A nanobody on a stress-response A/B barrel protein, edit by edit

A phenylalanine near the end of a helix is the most distinctive residue of this site: a large aromatic side chain among small, mostly polar neighbours. The target is a stress-response A/B barrel domain-containing protein from flowering plants (Mesangiospermae). The binder is a nanobody, which reaches its target mainly through three loops, CDR1, CDR2 and CDR3. No assay stands behind this account: the structures and the effects on binding are all computed.

Target sequence: MGEFKHLVIVKFKADVVVEEILTGLEKLVAEIDAVKSYEWGQDLESQEMLTQGFTHAILMTFDKKEDYTLFLSHPKHAEFSGTFSTVIEKIVLLDFPATLVKPPPPPPPPPAAEVKAEV
Starting nanobody sequence: QVQLQESGGGLVQAGGSLRLSCAASGRAANALIHGWFRQAPGTEREFVAAILRIQESTYYADSVKGRFTISIDKAKNTVYLQMNSLKPEDTAVYYCAATSLLGGLEYFQYWGQGTQVTVSS

The predicted pose of the binder on its target:
């Protein structure tokens, strides 16, 4: 099975200091081992009619759905979610097992000097 | 402390209507999603309806679509379930629930005590 994705697309309320909210989520993610990776972005390139007024995307990646379930039930996530729900104007959530179609290239092999000759 | 309290249950004849209310307080009042679930004896609890508080977009189980309407009065922190065209199979204990968890409808944090709805044939 591929990785599991938690995608959150939001518009924050007008008077919200978005950097503080996103910094809080970064701290939360750092405390929860079940989260494999976390990234976010502000929309800069899309035409407004296509964004439907949403401004930010947040993407979390988990190795498997069970790790996502651990994230959801974590006390730190529950605490942050209460704050987060008060600062957003609208939201879309997509939770899905990823279908990896074009995998990343494999990492390069280690240099020969790092491989033991006697092995 | 109870953060969600249902009211409005009772006995009604098939084809009739009832309106359930759920008063929310504390952290549950500002939850992202409010919903209704029900459980008949000998069955698992099942989803009925949900509303996203900030956008008021709604979602219904297929078995109630077109007959039930969920709504919210944000000023009163009260969620309603208007149940029309009631059938005997709608007989159950109805629970209001709420969550701010970003996991959708599977993980509700706050639950009411339940209110009985009985639909006689």
């Amino acid at each position: 099975m591929g990785e599991f994705k938690h995608l959150v697309i939001v518009k924050f309320k007008a008077d919200v200091v978005v950097e503080e909210i996103l910094t809080g989520l970064e701290k939360l993610v750092a405390e929860i081992d079940a989260v494999k990776s976390y990234e976010w972005g502000q929309d800069l390139e899309s035409q407004e009619m296509l964004t439907q007024g949403f401004t930010h995307a947040i993407l979390m990646t988990f190795d498997k759905k069970e790790d996502y379930t651990l994230f959801l039930s974590h006390p730190k996530h529950a605490e942050f979610s209460g704050t987060f729900s008060t600062v957003i104007e609208k939201i879309v959530l997509l939770d899905f097992p990823a279908t990896l179609v074009k995998p990343p290239p494999p990492p390069p092999p280690p240099p020969a000097a790092e491989v033991k000759a006697e092995v | 402390q109870v953060q969600l309290q249902e009211s409005g249950g009772g006995l009604v004849q098939a084809g009739g209507s009832l309106r359930l209310s759920c008063a929310a307080s504390g952290r549950a009042a500002n939850a992202l999603i409010h919903g209704w679930f029900r459980q008949a004896p000998g069955t698992e609890r099942e989803f009925v309806a949900a509303i996203l508080r900030i956008q008021e977009s709604t979602y219904y189980a297929d078995s109630v679509k077109g007959r039930f309407t969920i709504s919210i009065d944000k000023a009163k922190n009260t969620v309603y379930l208007q149940m029309n065209s009631l059938k005997p199979e709608d007989t159950a204990v109805y629970y209001c629930a709420a969550t701010s968890l970003l996991g959708g409808l599977e993980y509700f944090q706050y639950w009411g005590q339940g209110t009985q709805v009985t639909v006689s044939s």

Residues are numbered straight along each chain, not by an antibody scheme. The phenylalanine is the target's F84. Around it lie helix residues from Y68 to T86, including L72, H77, A78 and S81, and strand residues such as V8, K90, I91 and L93. In the starting model, the binder's CDR3 covers the helices: L101 packs against H77 and A78, L102 against F84, and Y107 against T69 and L72, while S100 hydrogen-bonds to S85. CDR2 lies along the strand, with L52 on I91, I54 across I88, E89 and K90, and Q55 on K90. The side chain of Q55 also hydrogen-bonds to the backbone of I91. From CDR1, the backbone of N30 hydrogen-bonds to S85.

Each mutant below is compared with the parent, the best design so far.

1. Problem: Can two neighbouring glycines in CDR3 take side chains, with G to D at position 103 and G to A at position 104? Solution: The mutant scores below the parent, which stays. The parent's G103 grazes the target's Y68, L72 and D95, and G104 grazes L93. The model finds no reliable placement for either new side chain. A likely burden is the aspartate, which brings bulk and negative charge close to oily L72 and acidic D95.

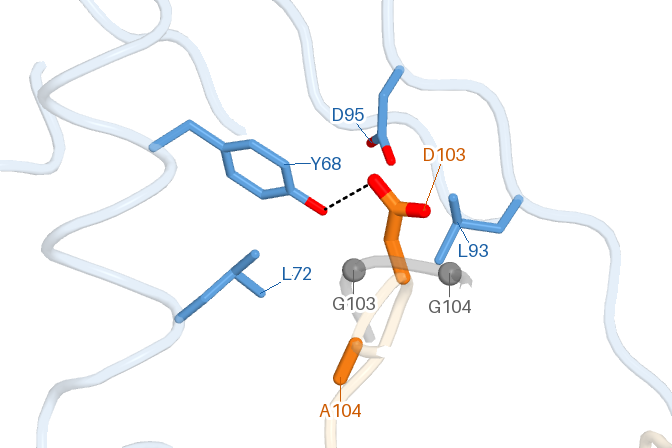
Close-up of G103D and G104A near the target's Y68, L72, L93 and D95, with the old side chains gray, the new ones orange and the target blue. Each close-up shows one of several predicted models, with close polar atoms joined by dashes; some don't hold up in repeat predictions, and the text doesn't count them.

2. Problem: What happens when CDR1 takes N to H at position 30 and L to N at position 32, while CDR3 takes E to I at position 106? Solution: Predicted affinity falls, and the parent is kept. N30 gives up a modelled backbone hydrogen bond to S85, L32 a light touch on S85, I88 and I91, and E106 a light touch on K65. None of the replacements is placed with confidence. Polar asparagine is probably a poorer neighbour than leucine for I88 and I91, though the three edits cannot be separated.

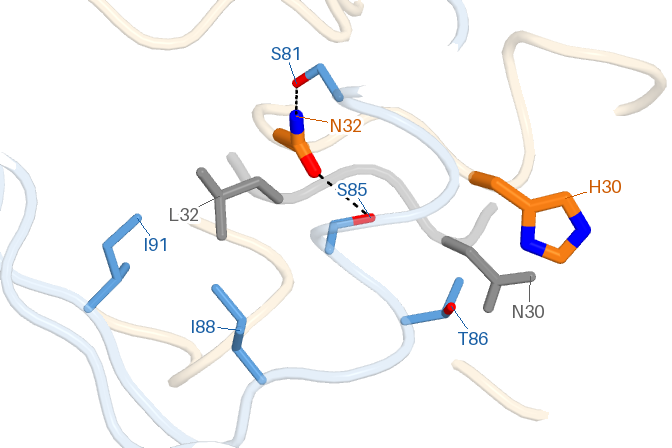
Close-up of N30H and L32N near the target's S81, S85, T86, I88 and I91.

3. Problem: How does CDR3 respond to L to I at position 101 together with G to P at position 104? Solution: The mutant scores above the parent and replaces it, so both edits carry forward. I101 keeps the packing on H77 and A78, while P104 turns a graze of L93 into packing on L72. Nearby, L102 now reaches V8 and I91, and Y107 adds S73. Proline's extra nonpolar surface plausibly suits L72, but the gain belongs to the pair.

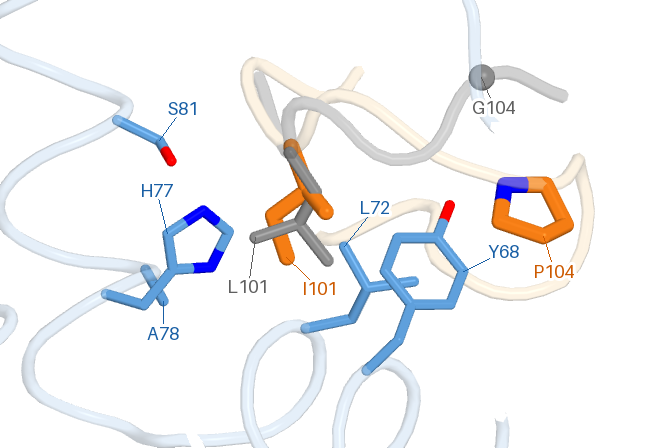
Close-up of L101I and G104P near the target's Y68, L72, H77, A78 and S81.

4. Problem: Does the new parent accept N to T at position 30 in CDR1 and G to L at position 103 in CDR3? Solution: Predicted affinity falls sharply, and the parent stands. Before the edits, the backbone of N30 hydrogen-bonds to S85, and G103 brushes Y68, L72, L93 and D95. Afterwards, neither side chain has a dependable position. Leucine may simply be too large where glycine already touches four residues. The contacts do not show what threonine contributes.

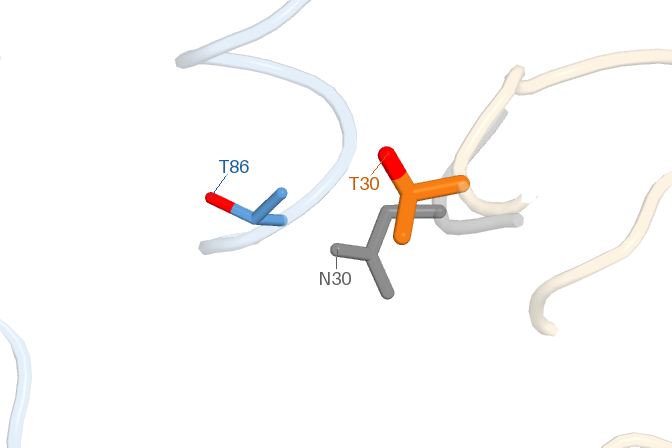
Close-up of N30T near the target's T86.

5. Problem: What do Q to M at position 55 in CDR2, S to P at position 100 and L to F at position 102, both in CDR3, do together? Solution: The mutant lands far below the parent, which is retained. M55 still packs on K90 but loses the hydrogen bond to the backbone of I91. P100 moves to A78, giving up S81 and the hydrogen bond to S85. F102 trades V8 and L93 for S81, F84, S85 and I88 while holding I91. I101 gains L72, but L52 loses I91, I54 loses E89 and Y107 loses S73. A fair inference is that the new oily contacts do not repay the lost hydrogen bonds.

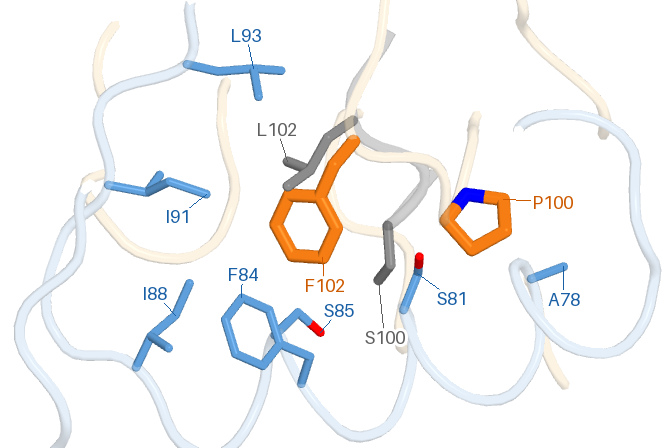
Close-up of S100P and L102F near the target's A78, S81, F84, S85, I88, I91 and L93.

6. Problem: Can the oily and aromatic side chains of CDR3 become small or polar, with I to Q at position 101 and Y to S at position 107? Solution: Predicted affinity drops a long way, so neither edit is carried forward. I101 had packed on H77 and A78, and Y107 on L72 and S73. The model cannot place Q101 or S107 reliably. Losing an oily side chain and an aromatic ring at once probably strips away much of the packing on the helices.

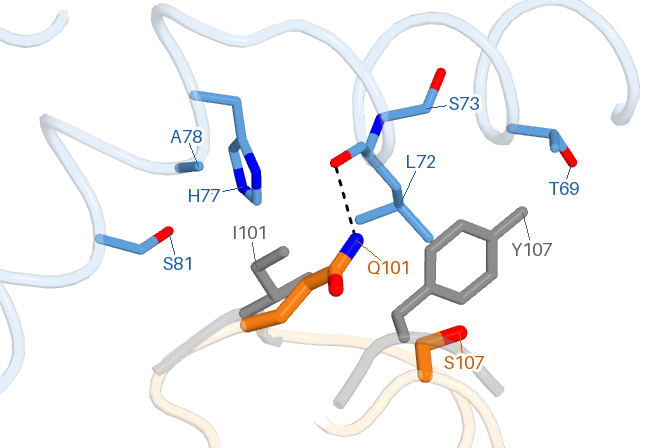
Close-up of I101Q and Y107S near the target's T69, L72, S73, H77, A78 and S81.

7. Problem: What if CDR3 takes a charge through L to E at position 102 and loses a hydroxyl through Y to F at position 107? Solution: The mutant scores level with the parent, which remains in place. E102 exchanges V8 and I91 for H6, keeps L93, and forms modelled hydrogen bonds to H77 and S81. F107 stays on L72 but swaps S73 for T69, and I101 also reaches L72. The new polar contacts may offset the lost oily ones, while phenylalanine preserves the aromatic ring.

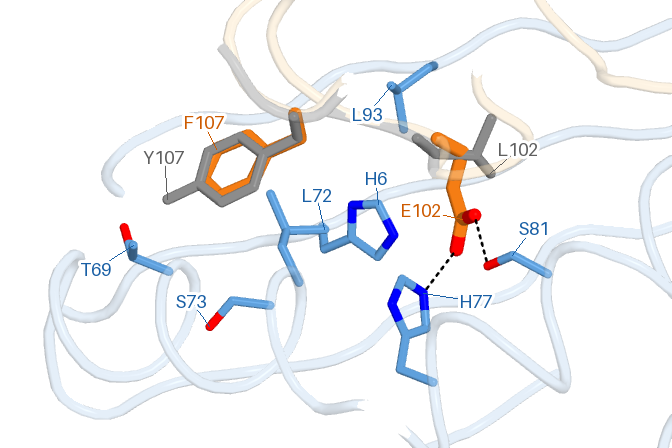
Close-up of L102E and Y107F near the target's H6, T69, L72, S73, H77, S81 and L93.

8. Problem: How much does side-chain shape matter when I to L at position 101 and L to I at position 102 join Y to D at position 107? Solution: Far below the parent is where this mutant scores, and the parent holds. The contacts at stake are I101 on H77 and A78, L102 on V8, I91 and L93, and Y107 on L72 and S73. No new side chain gets a trustworthy placement. The small, charged aspartate is a likely liability beside L72. The other two swaps stay oily, and their share is unclear.

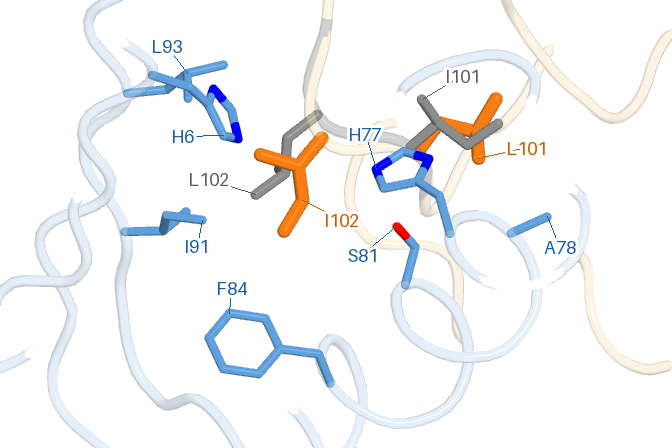
Close-up of I101L and L102I near the target's H6, H77, A78, S81, F84, I91 and L93.

9. Problem: What follows from I to V at position 54 in CDR2, with S to T at position 100 and Q to L at position 109 in CDR3? Solution: Predicted affinity rises, and this mutant becomes the parent with all three edits. V54 keeps E89 but drops I88 and K90. T100 moves its hydrogen bond from S85 to S81 and packs on S81, G82 and S85. Q109 only grazed A78, and L109 has no lasting contact. Threonine keeps serine's hydroxyl and adds a methyl group, which may help, although no edit was tested alone.

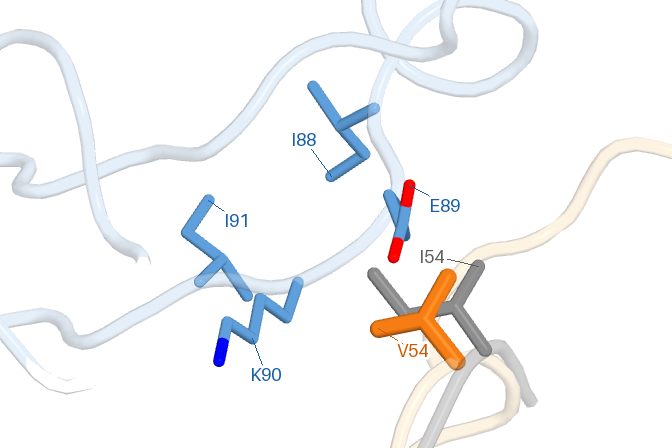
Close-up of I54V near the target's I88, E89, K90 and I91.

10. Problem: Can CDR1 use an aromatic ring, L to F at position 32, while CDR2 takes V to T at position 54? Solution: The mutant scores above the parent and takes its place, carrying both edits. L32 packed on S85 and I88; F32 covers those two and adds F84 and I91. T54 holds the same contact with E89. One drawback appears, as the binder's R53 now sits near K13, another positive charge. The larger aromatic surface of F32 is a plausible source of the gain, but the pair was tested together.

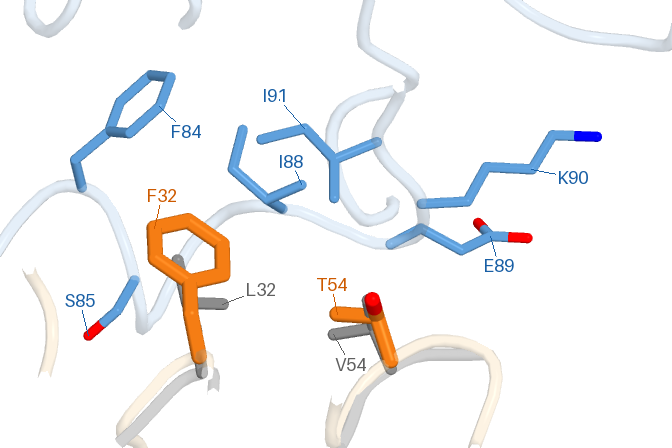
Close-up of L32F and V54T near the target's F84, S85, I88, E89, K90 and I91.

11. Problem: Does CDR2 tolerate L to T at position 52 alongside T to V at position 54? Solution: Predicted affinity falls steeply, leaving the parent unchanged. L52 had packed on I91, but T52 finds no stable contact. V54 merely skims E89 and K90, and Q55 loses K90. L102 gains V8, F84 and L93, and R53 moves away from K13, yet neither change rescues the score. Threonine is smaller and more polar than leucine, so it probably covers I91 less well.

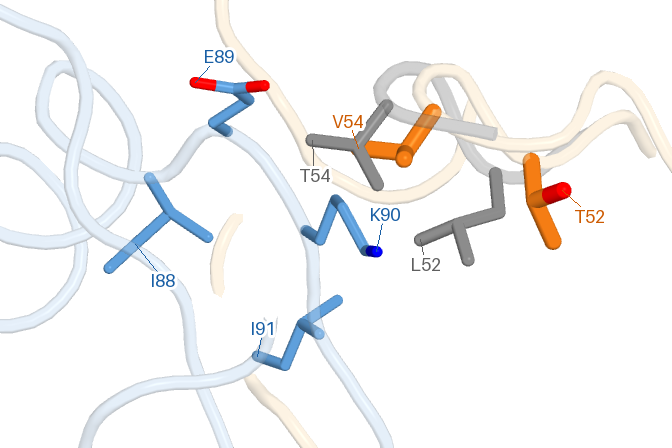
Close-up of L52T and T54V near the target's I88, E89, K90 and I91.

12. Problem: What do a larger ring and a positive charge do in CDR3, with L to Y at position 102 and L to R at position 109? Solution: The mutant scores far below the parent and is set aside. In the parent, L102 packs on I91 and L109 lightly touches A78. The model is unsure where either replacement goes. Tyrosine's extra size may be hard to fit at position 102, but the arginine arrives with it and the two effects stay tangled.

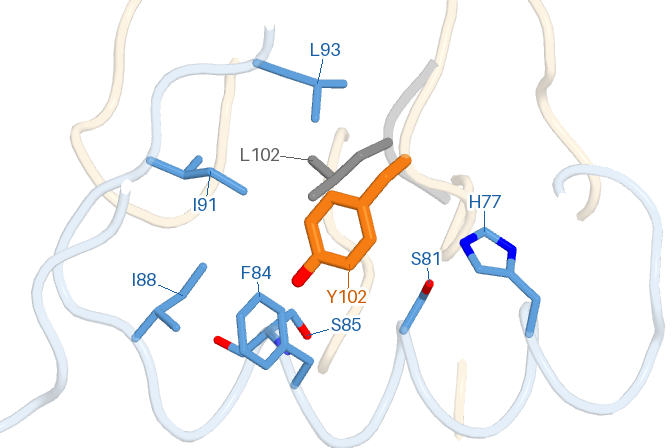
Close-up of L102Y near the target's H77, S81, F84, S85, I88, I91 and L93.

13. Problem: Is anything altered by E to G at position 56 in CDR2 and L to Q at position 109 in CDR3? Solution: Predicted affinity is essentially unchanged, and the parent stays. Position 56 has no settled target contact with either residue. Q109 brushes A78 and S81, where L109 brushed A78 alone. T54 gains I88, and R53 no longer crowds K13. With so little direct contact at the edited positions, a small effect is unsurprising.

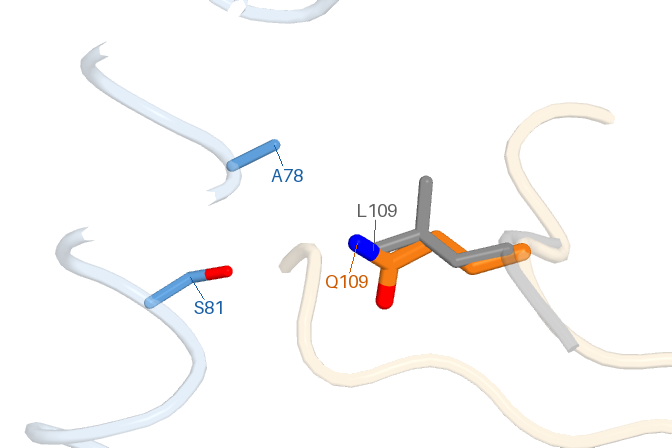
Close-up of L109Q near the target's A78 and S81.

14. Problem: How do three trimmed or less polar side chains fare: N to G at position 30, T to V at position 54 and I to V at position 101? Solution: The mutant falls far below the parent, so none is kept. G30 retains its backbone hydrogen bond to S85 but loses packing on T86. V54 spreads over I88, E89 and K90. V101 holds H77 and gains L72 but leaves A78. F32 adds S81, L102 adds L93, and R53 leaves K13. T100 loses its packing on S85, and its hydrogen bond to S81 now comes from its backbone. The smaller side chains at 30 and 101 may fill the site less well, though several new contacts point the other way.

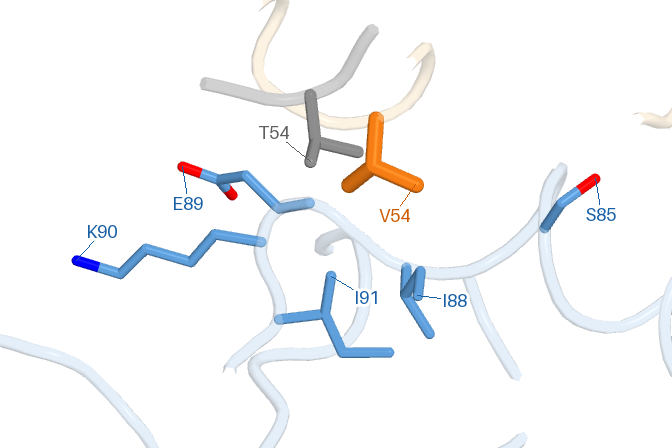
Close-up of T54V near the target's S85, I88, E89, K90 and I91.

15. Problem: Can CDR3 give up oily bulk through I to A at position 101 and P to N at position 104? Solution: Predicted affinity falls by a large margin, and the parent survives. A101 only skims L72 and H77, where I101 packed on H77 and A78. N104 leaves L72 for Y68, with packing and a backbone hydrogen bond. N30 gains G82, F32 gains S81, and R53 leaves K13, but T54 exchanges E89 for I88 and T100 loses its hydrogen bond to S81. Alanine is probably too small to replace isoleucine's packing.

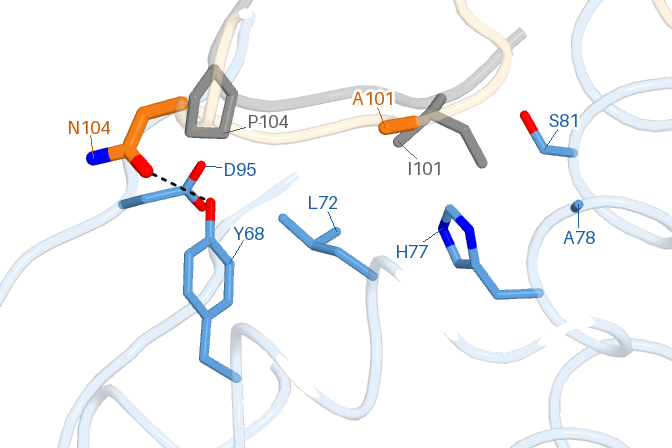
Close-up of I101A and P104N near the target's Y68, L72, H77, A78, S81 and D95.

16. Problem: What if the bulk grows instead, with T to I at position 54 and I to F at position 101, while P becomes S at position 104? Solution: The parent again outscores the mutant by a wide margin. I54 adds I88 to E89. F101 leaves H77 and A78 for L72 and S73, and S104 has no firm contact in place of proline's packing on L72. N30 gains G82 and R53 leaves K13. F32 swaps I91 for S81, and T100 hydrogen-bonds to S81 through its backbone, not its side chain. Phenylalanine may be too large to keep isoleucine's place.

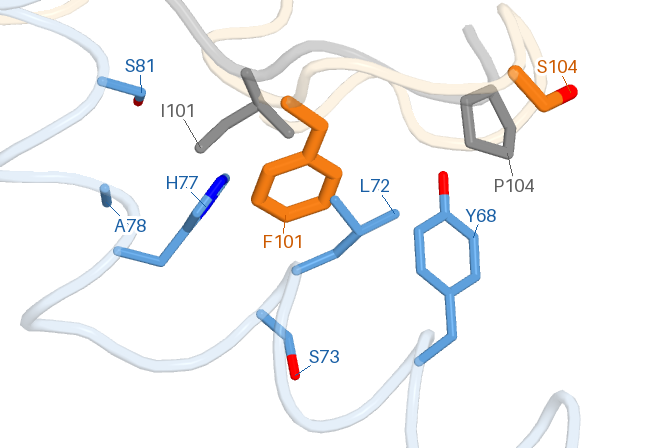
Close-up of I101F and P104S near the target's Y68, L72, S73, H77, A78 and S81.

17. Problem: Do two valines suit CDR3, with T to V at position 100 and I to V at position 101? Solution: This mutant scores far below the parent, which is unchanged. V100 packs on A78 and G82, losing packing on S81 and S85; its backbone hydrogen-bonds to S81 in place of the threonine side chain. V101 trades A78 for L72 and keeps H77. F32 gains S81, and T54 swaps E89 for I88. Valine has no hydroxyl, so the lost side-chain hydrogen bond is a reasonable suspect.

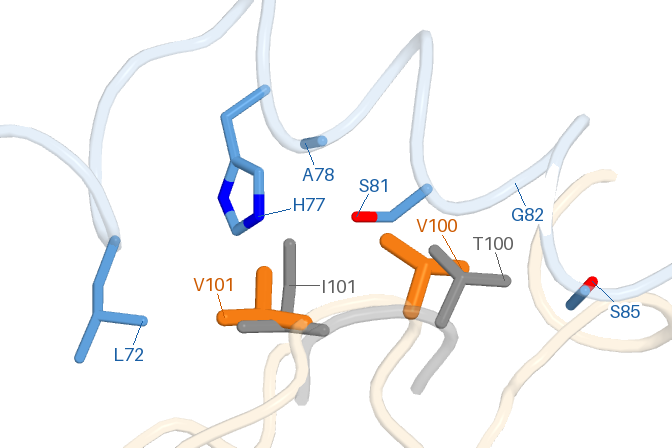
Close-up of T100V and I101V near the target's L72, H77, A78, S81, G82 and S85.

The best design is therefore the mutant from trial 10. It differs from the start by L32F, I54T, S100T, L101I, G104P and Q109L, and its predicted affinity is far higher.

Final nanobody sequence: QVQLQESGGGLVQAGGSLRLSCAASGRAANAFIHGWFRQAPGTEREFVAAILRTQESTYYADSVKGRFTISIDKAKNTVYLQMNSLKPEDTAVYYCAATTILGPLEYFLYWGQGTQVTVSS

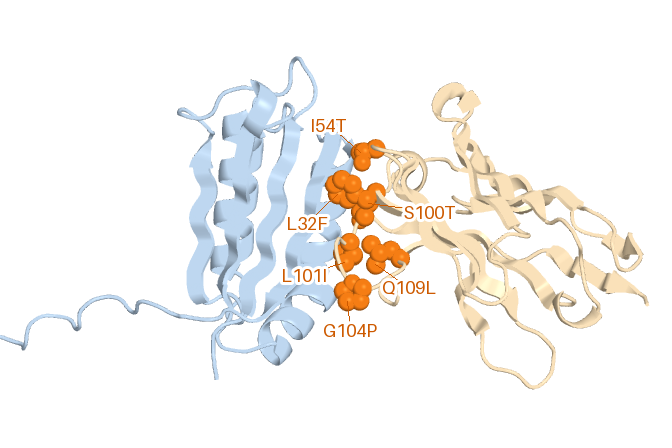
The whole final complex, with the target pale blue, the binder pale orange and the side chains that differ from the start shown as orange spheres.

What does this target want from a binder? The predictions favor oily and aromatic side chains on the helices and the neighbouring strand, with a few well-placed polar groups. In CDR3, isoleucine at position 101 serves H77 and A78; every mutant that replaces it scores far lower, though always with other edits present. Proline at 104 suits L72, and an aromatic residue at 107 looks wise, since phenylalanine appears in a level-scoring mutant while serine and aspartate appear in poor ones. Leucine at 102 is a sound choice, with glutamate a possible alternative. Glycine at 103 is best left alone.

Threonine at 100 offers both packing and a side-chain hydrogen bond to S81. In CDR1, phenylalanine at 32 spans F84, S85, I88 and I91, and asparagine at 30 is the safest choice so far. In CDR2, leucine at 52 covers I91 and glutamine at 55 binds its backbone. Threonine at 54 belongs to the best design, but valine there has featured in both better and worse mutants. Positions 56 and 109 seem more forgiving, although arginine at 109 remains doubtful.

The predictions advise against charge or extra bulk at 103, small or polar replacements at 101, and the loss of hydrogen-bonding side chains at 55 and 100. R53 near K13 is a remaining blemish, but the mutants that relieve it do not score higher. Most of these lessons come from edits made together, so single edits would be the clearest next test.